Client: The target is a bacterial protein-tyrosine-phosphatase: MSYRNILFICHANTSRSIIAEALLKKMIAERALHDHLSVESGGIAAYARDGALVSMDARLVLRDEGIHIAPESVSTDLKRNRHMVADADLILAMTQEQVRMIRDAFPEADGKAVFTLKEFAGGQGDIEDPAGRDEDFFAACRDEIKRCLEQAIERLAPR

The starting design is a 90-residue minibinder: MLDEAKKYLEENFSILEILLILQEAIYYLERGPEFRGRVIRKLVRYLGPDIDDPEEKEELKEKLEEFIDKSKGKGELIREAFDYYFEKMQ

Modelled complex:
């Protein structure tokens, strides 16, 4: 089965899912896959909101990868943007809790492919929330997401 | 609202930079004084990556240190300032 519309989710959409979206978009551009794949991200927690600024820590770890998030970039609350869930072909969460949350609260996800990013990449476990942790933890989180995406892109590329 | 802080920020930074500085000031106030160095380092890394002149970079650091130190005990005002500039950006 071929996936086209990829949606990354995390709790707030200010760090983990932003990092994943940005890294995959860069990989898509490097491989000229933009006609085949589109990528978005959103937050699923009760406290998620539209319009929160992307965290400084996420901005810094992405800049180290050559990715420059616009200063005014903001989060998206999936509870207020259910069309993004409805339009997705593949939903990639950071944790199993988030998989359960989208299944429980979003009928738009019924029958869709929903995995953690680590599962989709052929592994197990969760990508731990880096919020409140130091610079090295955020860099390790980015590196873990990047490794997962390097495996995942092989499943997302046509053929 | 700290009118002096607003004037200082607007004399030294763009609206977008002000939002990021206020975001980090809120982080600092929530975490406590042991995070001062980390907050300043993040801000200098983000705002000054293209500054080659060491004196100019030190001036940026001093401006940021001054603002962060003056924010101590002023969390409600810092959050109000954030909301003000976020609305201006819209």
């Amino acid at each position: 089965m071929s996936y086209r519309n990829i949606l990354f989710i995390c709790h707030a959409n200010t760090s983990r899912s932003i990092i994943a979206e940005a890294l995959l978009k860069k990989m898509i551009a490097e491989r000229a896959l933009h006609d085949h794949l589109s990528v978005e991200s959103g937050g699923i927690a009760a406290y998620a909101r539209d319009g929160a600024l992307v965290s400084m820590d996420a901005r810094l770890v992405l800049r180290d990868e050559g990715i420059h998030i616009a200063p005014e970039s903001v989060s998206t609350d999936l509870k207020r943007n259910r069309h993004m869930v409805a339009d997705a072909d593949l939903i990639l969460a950071m944790t199993q809790e988030q998989v359960r949350m989208i299944r429980d609260a979003f009928p738009e996800a019924d029958g869709k492919a929903v995995f953690t990013l680590k599962e989709f990449a052929g592994g197990q476990g969760d990508i731990e929330d880096p919020a409140g942790r130091d610079e090295d933890f955020f860099a390790a989180c980015r590196d873990e997401i990047k490794r997962c995406l390097e495996q995942a892109i092989e499943r997302l590329a046509p053929r | 609202m700290l009118d002096e802080a607003k004037k200082y920020l607007e004399e030294n930074f763009s609206i977008l930079e002000i939002l990021l500085i206020l975001q980090e000031a809120i982080y600092y106030l929530e975490r406590g004084p042991e995070f001062r160095g980390r907050v300043i380092r993040k801000l200098v890394r983000y705002l000054g990556p293209d500054i080659d002149d060491p004196e100019e970079k030190e001036e940026l650091k001093e401006k940021l240190e001054e603002f962060i130190d003056k924010s101590k005990g002023k969390g409600e005002l810092i959050r109000e300032a954030f909301d003000y500039y976020f609305e201006k950006m819209q």

How does it sit?

Consultant: Every structure and verdict here comes from prediction rather than measurement. Binder L20 and E24 in helix 2, with K42, L43 and Y46 in helix 3, surround target M56. Binder R41, K42 and R45 form salt bridges with target E135, D57 and D64, respectively, while helix 5 rests against target loops. This design is our first reference, the best so far.

Client: Binder Y27 grazes target G132, R41 pairs with target E135, and L43 touches target M56. Does Y27M/R41Q/L43K reduce affinity?

Consultant: Yes, predicted affinity falls sharply, and no reliable pose emerges. Losing a salt bridge and putting charge beside a methionine could both hurt, but neither effect is isolated.

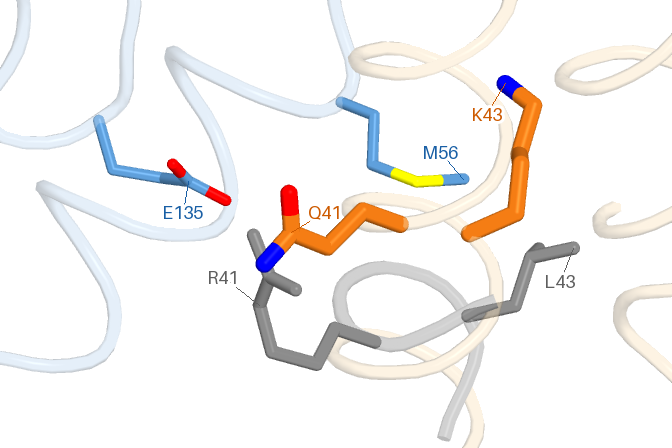
L43K and R41Q near target M56 and E135, with old side chains gray, new ones orange and target residues blue. In every panel, a dashed line is a polar contact in that particular model; some don't hold up in repeat predictions, and the text doesn't count them.

Client: Binder E24 lies against target M56. Is E24R positive, negative or null for affinity?

Consultant: Strongly negative, by prediction. This replacement alone leaves the binder without a convincing placement. Glutamate's size or charge may matter here, though its contact with methionine doesn't explain so large a loss.

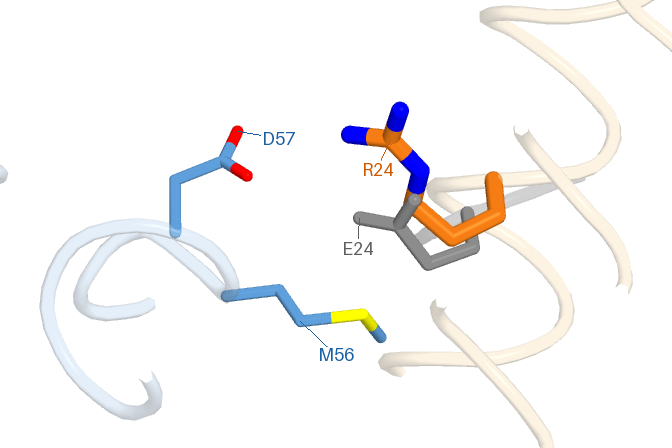
E24R beside target M56 and D57.

Client: In helix 2, binder L16 touches target P71. Does L16E give better affinity than the reference?

Consultant: Yes, better predicted affinity, so it becomes the reference. E16 still touches target P71, and binder F86 gains contact with target L53. Glutamate may suit a partly exposed edge, its carbons meeting proline while its charge faces water.

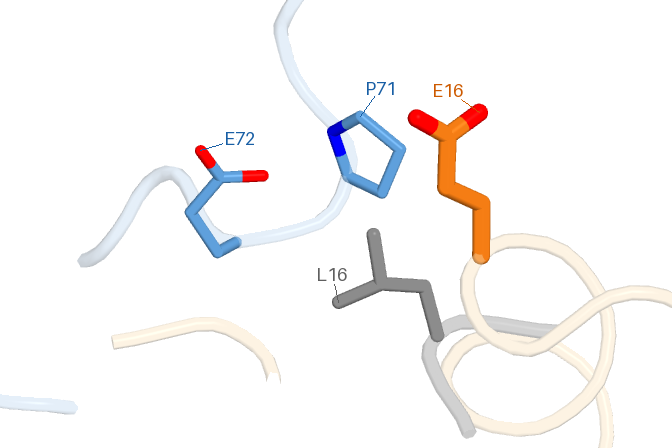
L16E beside target P71 and E72.

Client: Binder E16, L19 and E24 touch target P71, L53 and M56, respectively. Does E16D/L19M/E24K leave binding unchanged?

Consultant: No, modelled binding drops steeply, and the pose becomes uncertain. E24K echoes the earlier charge reversal, making it a suspect, though the other replacements may contribute.

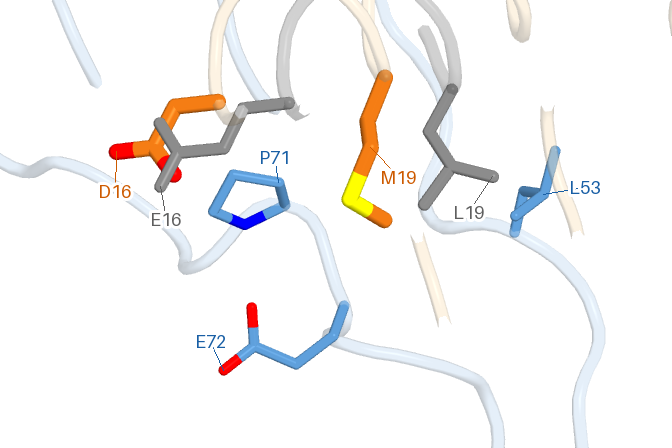
L19M and E16D with target L53, P71 and E72.

Client: Binder E24 meets target M56, R41 pairs with target E135, and R45 contacts target L60, R63 and D64. What affinity change is expected for E24W/R41K/R45D?

Consultant: A large predicted decrease, with no dependable pose. Aspartate at 45 would face acidic target D64, plausibly turning attraction into repulsion, and tryptophan may crowd position 24.

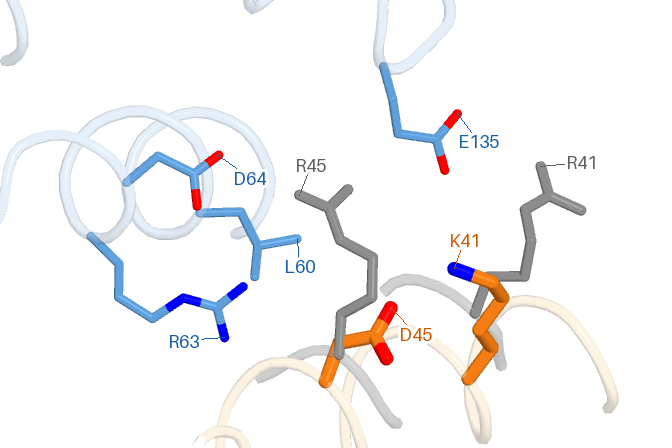
R45D and R41K with target L60, R63, D64 and E135.

Client: Binder E16 touches target P71, and loop residue P49 touches target R63. Binder Q23 meets target L53 and hydrogen-bonds to the target's V54 backbone. Does E16M/Q23W/P49G reduce affinity?

Consultant: Yes, computed affinity decreases greatly. M16 keeps target P71, and W23 lies against target A52 and L53, but the hydrogen bond disappears and G49 has no lasting contact. Added bulk may not repay a lost polar bond and a looser loop.

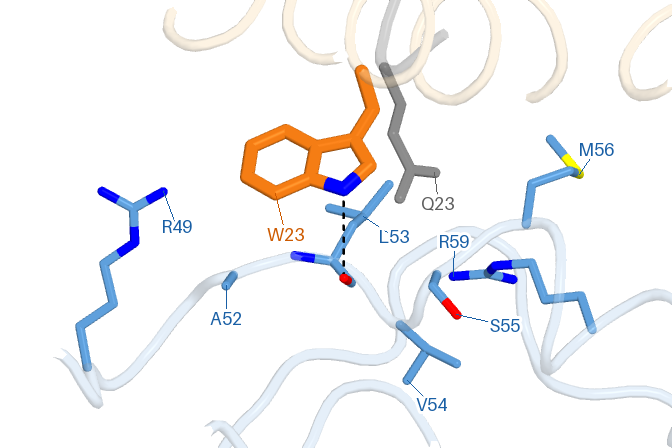
Q23W among target A52, L53, V54 and their neighbours.

Client: Binder L20 touches target M56, R59 and P71, E24 touches target M56, and Y46 spans target M56, R59, L60 and R63. How would you rate L20E/E24V/Y46E?

Consultant: Very negative for predicted affinity, with no trustworthy pose. Carboxylates are costly to bury, so they probably suit the patch around target M56 poorly. Losing E24 may add to that.

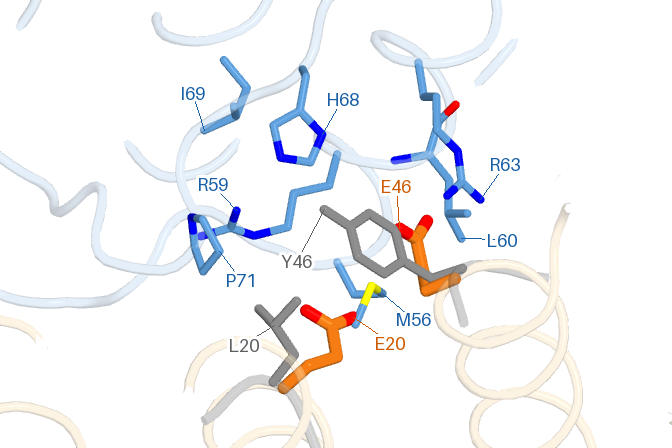
Y46E and L20E, laid onto the earlier design's pose, with target M56, R59, L60, R63 and P71.

Client: In helix 3, binder R38 pairs with target D57 and contacts the target loop from G132 to D134. Binder R45 and Y46 both touch target L60 and R63. Does R38M/R45Q/Y46K improve on the reference?

Consultant: No, expected affinity is far poorer, and the placement is unresolved. Removing salt bridges to target D57 and D64 along with an aromatic ring likely strips this helix of much of its grip.

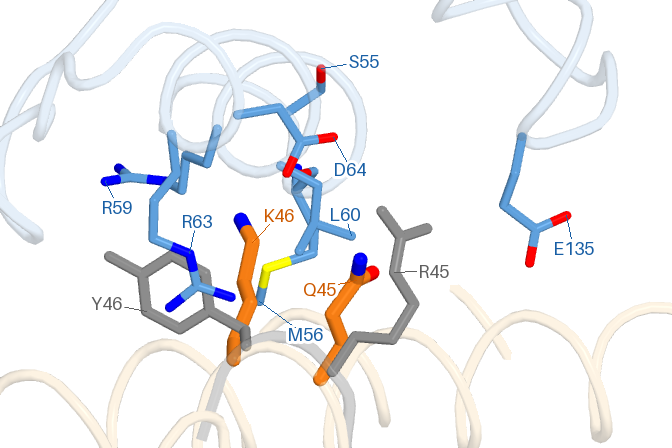
Y46K and R45Q, laid onto the earlier design's pose, with target M56, R59, L60, R63 and D64.

Client: Binder K42 pairs with target D57 and, like Y46, touches target M56 and L60. The binder's terminal Q90 has no stable contact. Does K42Y/Y46W/Q90Y leave binding unchanged?

Consultant: No, predicted binding goes far down, without a credible pose. Lysine offers a slender nonpolar stem and a charged tip. Tyrosine loses that charge, and bigger side chains at 42 and 46 may crowd the interface.

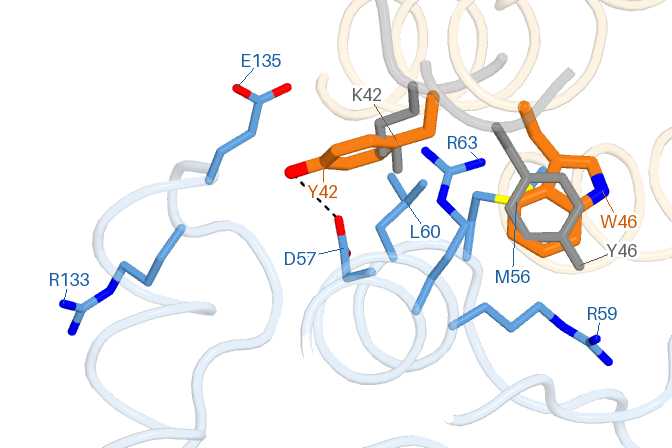
K42Y and Y46W with target M56, D57, R59 and L60.

Client: Binder E17 in helix 2 has no regular partner, L19 touches target L53, and P49 touches target R63. What change is expected for E17F/L19P/P49E?

Consultant: An increase in predicted affinity, and this mutant becomes the reference. F17 settles against target P71, and E49 forms a salt bridge with target R63. These gains seem to outweigh the costs: P19 only brushes target L53, and binder Q23 and R45 lose their backbone hydrogen bonds with the target. Proline often strains helices, so it may simply be carried along.

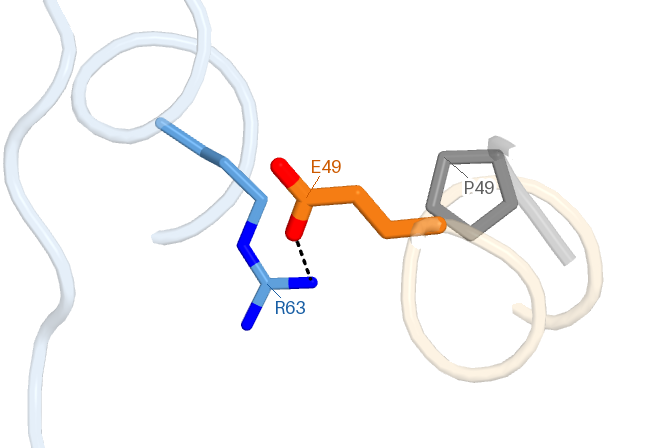
P49E beside target R63.

Client: Binder F17 touches target P71, L20 touches target L53, R59 and P71, and Y46 covers the target helix from M56 to R63. Does F17I/L20Y/Y46M reduce affinity?

Consultant: Yes, modelled affinity decreases sharply. Y20 adds hydrogen bonds to target R59 and the P71 backbone, but I17 loses contact, M46 lets go of target R63, and binder R45 loses a salt bridge with target E135. The new bonds apparently cannot offset those losses.

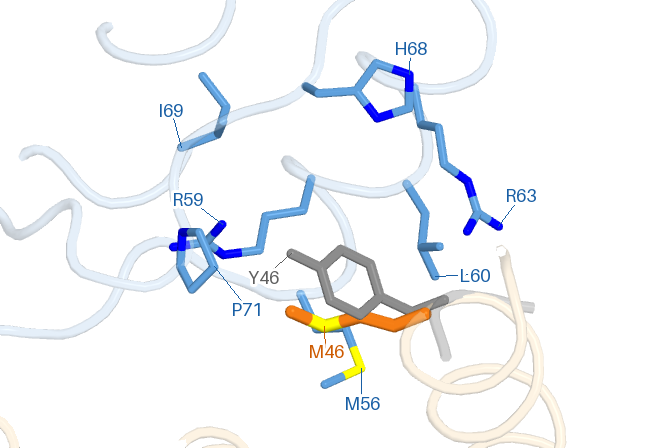
Y46M with target M56, R59, L60 and R63.

Client: Binder R45 touches target L60 and pairs with target D64 and E135. Binder K63 in helix 4 has no steady contact, and F86 in helix 5 meets target G51, L53 and V74. How does R45K/K63I/F86M rate?

Consultant: Positive for predicted affinity, making it the reference. K45 keeps target L60 and D64, gives up E135, and regains the backbone hydrogen bond with target R63. M86 keeps only target L53, and binder I63 stays off the interface. The contacts don't clearly explain the gain, and no single replacement can take credit.

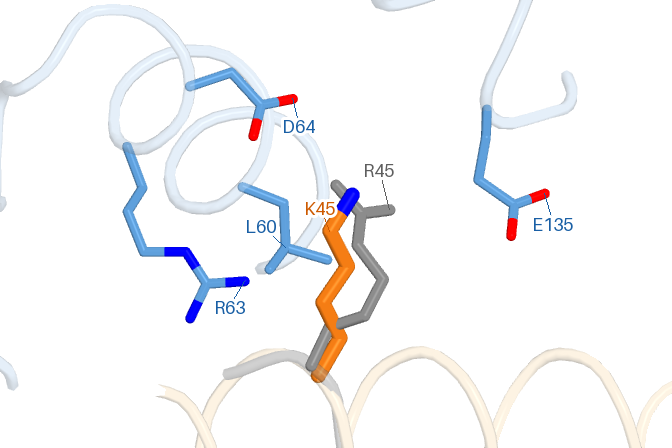
R45K with target L60, R63, D64 and E135.

Client: Binder Y8 and N12 in helix 1 and L77 in helix 5 lack persistent target contacts. Does Y8F/N12Y/L77E give better affinity than the reference?

Consultant: No, computed affinity is about equal, so the reference stays. The new residues don't engage the target either, which probably explains the tolerance.

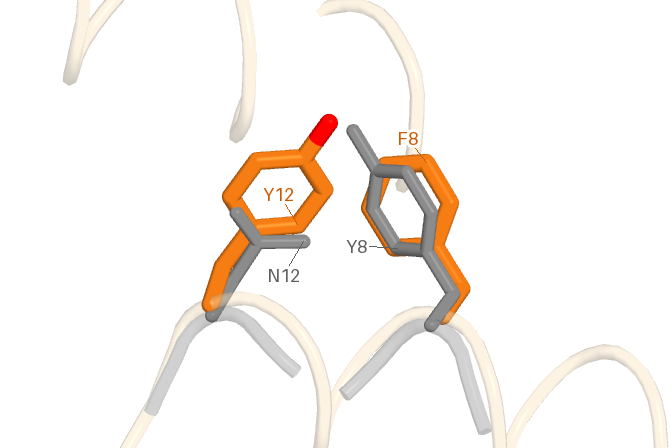
Y8F and N12Y, with no target residue close enough to draw.

Client: Binder F17 touches target P71, and K45 contacts target L60, R63 and D64. Binder E49 pairs with target R63 and hydrogen-bonds to target H68. Does F17L/K45I/E49Q leave binding unchanged?

Consultant: No, predicted binding goes down. L17 and I45 still touch target P71 and L60, and Q49 hydrogen-bonds to target R63. However, the salt bridges to target D64 and R63 vanish, as does the bond to H68, suggesting that charge matters along this edge.

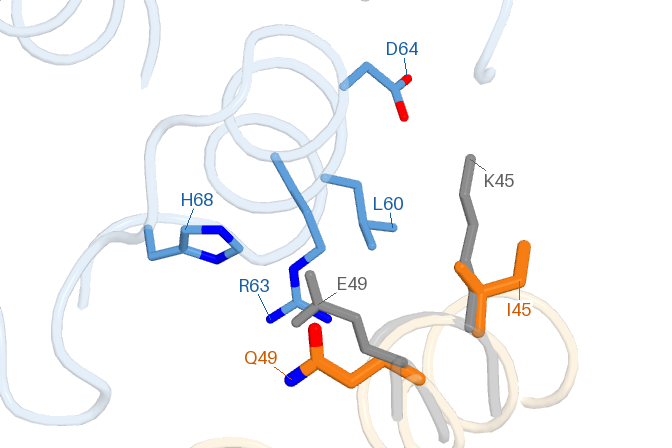
K45I and E49Q with target L60, R63, D64 and H68.

Client: In helix 2, binder P19 grazes target L53, E24 meets target M56, and R31 skims target G132. What change is expected for P19L/E24Y/R31H?

Consultant: A large decrease in modelled affinity, with no settled pose. Losing E24 is again a plausible cause, though this mutant doesn't isolate it.

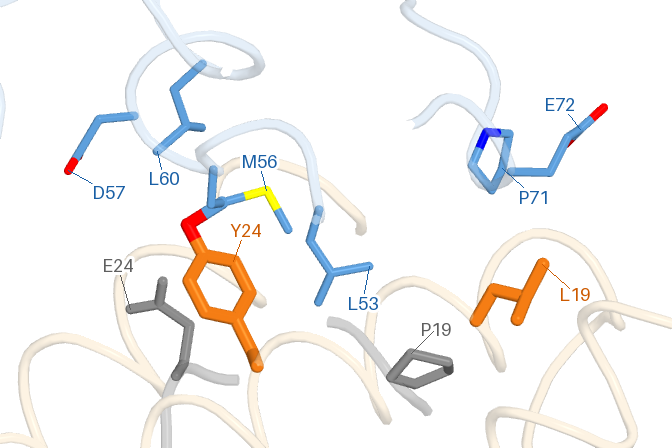
E24Y and P19L with target L53, M56, D57 and P71.

Client: Binder Y28, also in helix 2, makes no consistent target contact. Does Y28F reduce affinity?

Consultant: No, predicted affinity seems steady, and the reference is kept. F28 also has no target partner, so the hydroxyl appears dispensable.

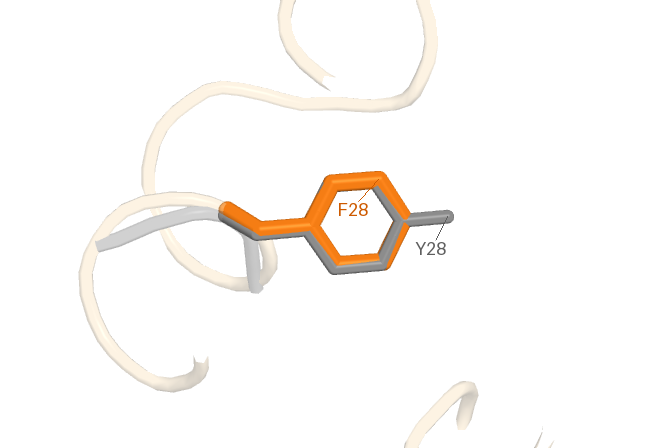
Y28F, with no target residue close enough to draw.

Client: Which design is best overall?

Consultant: The one carrying L16E/E17F/L19P/R45K/P49E/K63I/F86M, which has a confidently modelled interface and is predicted to bind far better than the start.

Its sequence is: MLDEAKKYLEENFSIEFIPLILQEAIYYLERGPEFRGRVIRKLVKYLGEDIDDPEEKEELKEILEEFIDKSKGKGELIREAFDYYMEKMQ

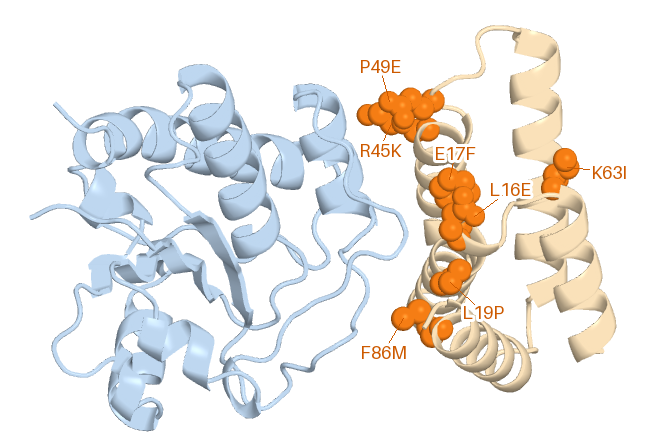
The final complex, with the target pale blue, the binder pale orange and side chains that differ from the start as orange spheres.

Client: What does this target want from a binder?

Consultant: The predictions favor a nonpolar centre, with binder L20 and aromatic Y46 covering the patch around target M56, R59 and L60. Beside it, binder E16 and F17 meet target P71, while binder Q23, F82 and M86 meet target L53.

Around that centre they favor complementary charges: basic binder residues at 41, 42 and 45 for target E135, D57 and D64, and an acidic one at 49 for target R63.

They also favor keeping binder E24, since every mutant replacing it fares far worse, though only arginine appears alone. The other warnings come from combined replacements and are less certain: avoid charges at binder positions 20, 43 and 46, extra bulk at 23, 42 and 46, and loss of the charge pairs at 45 and 49.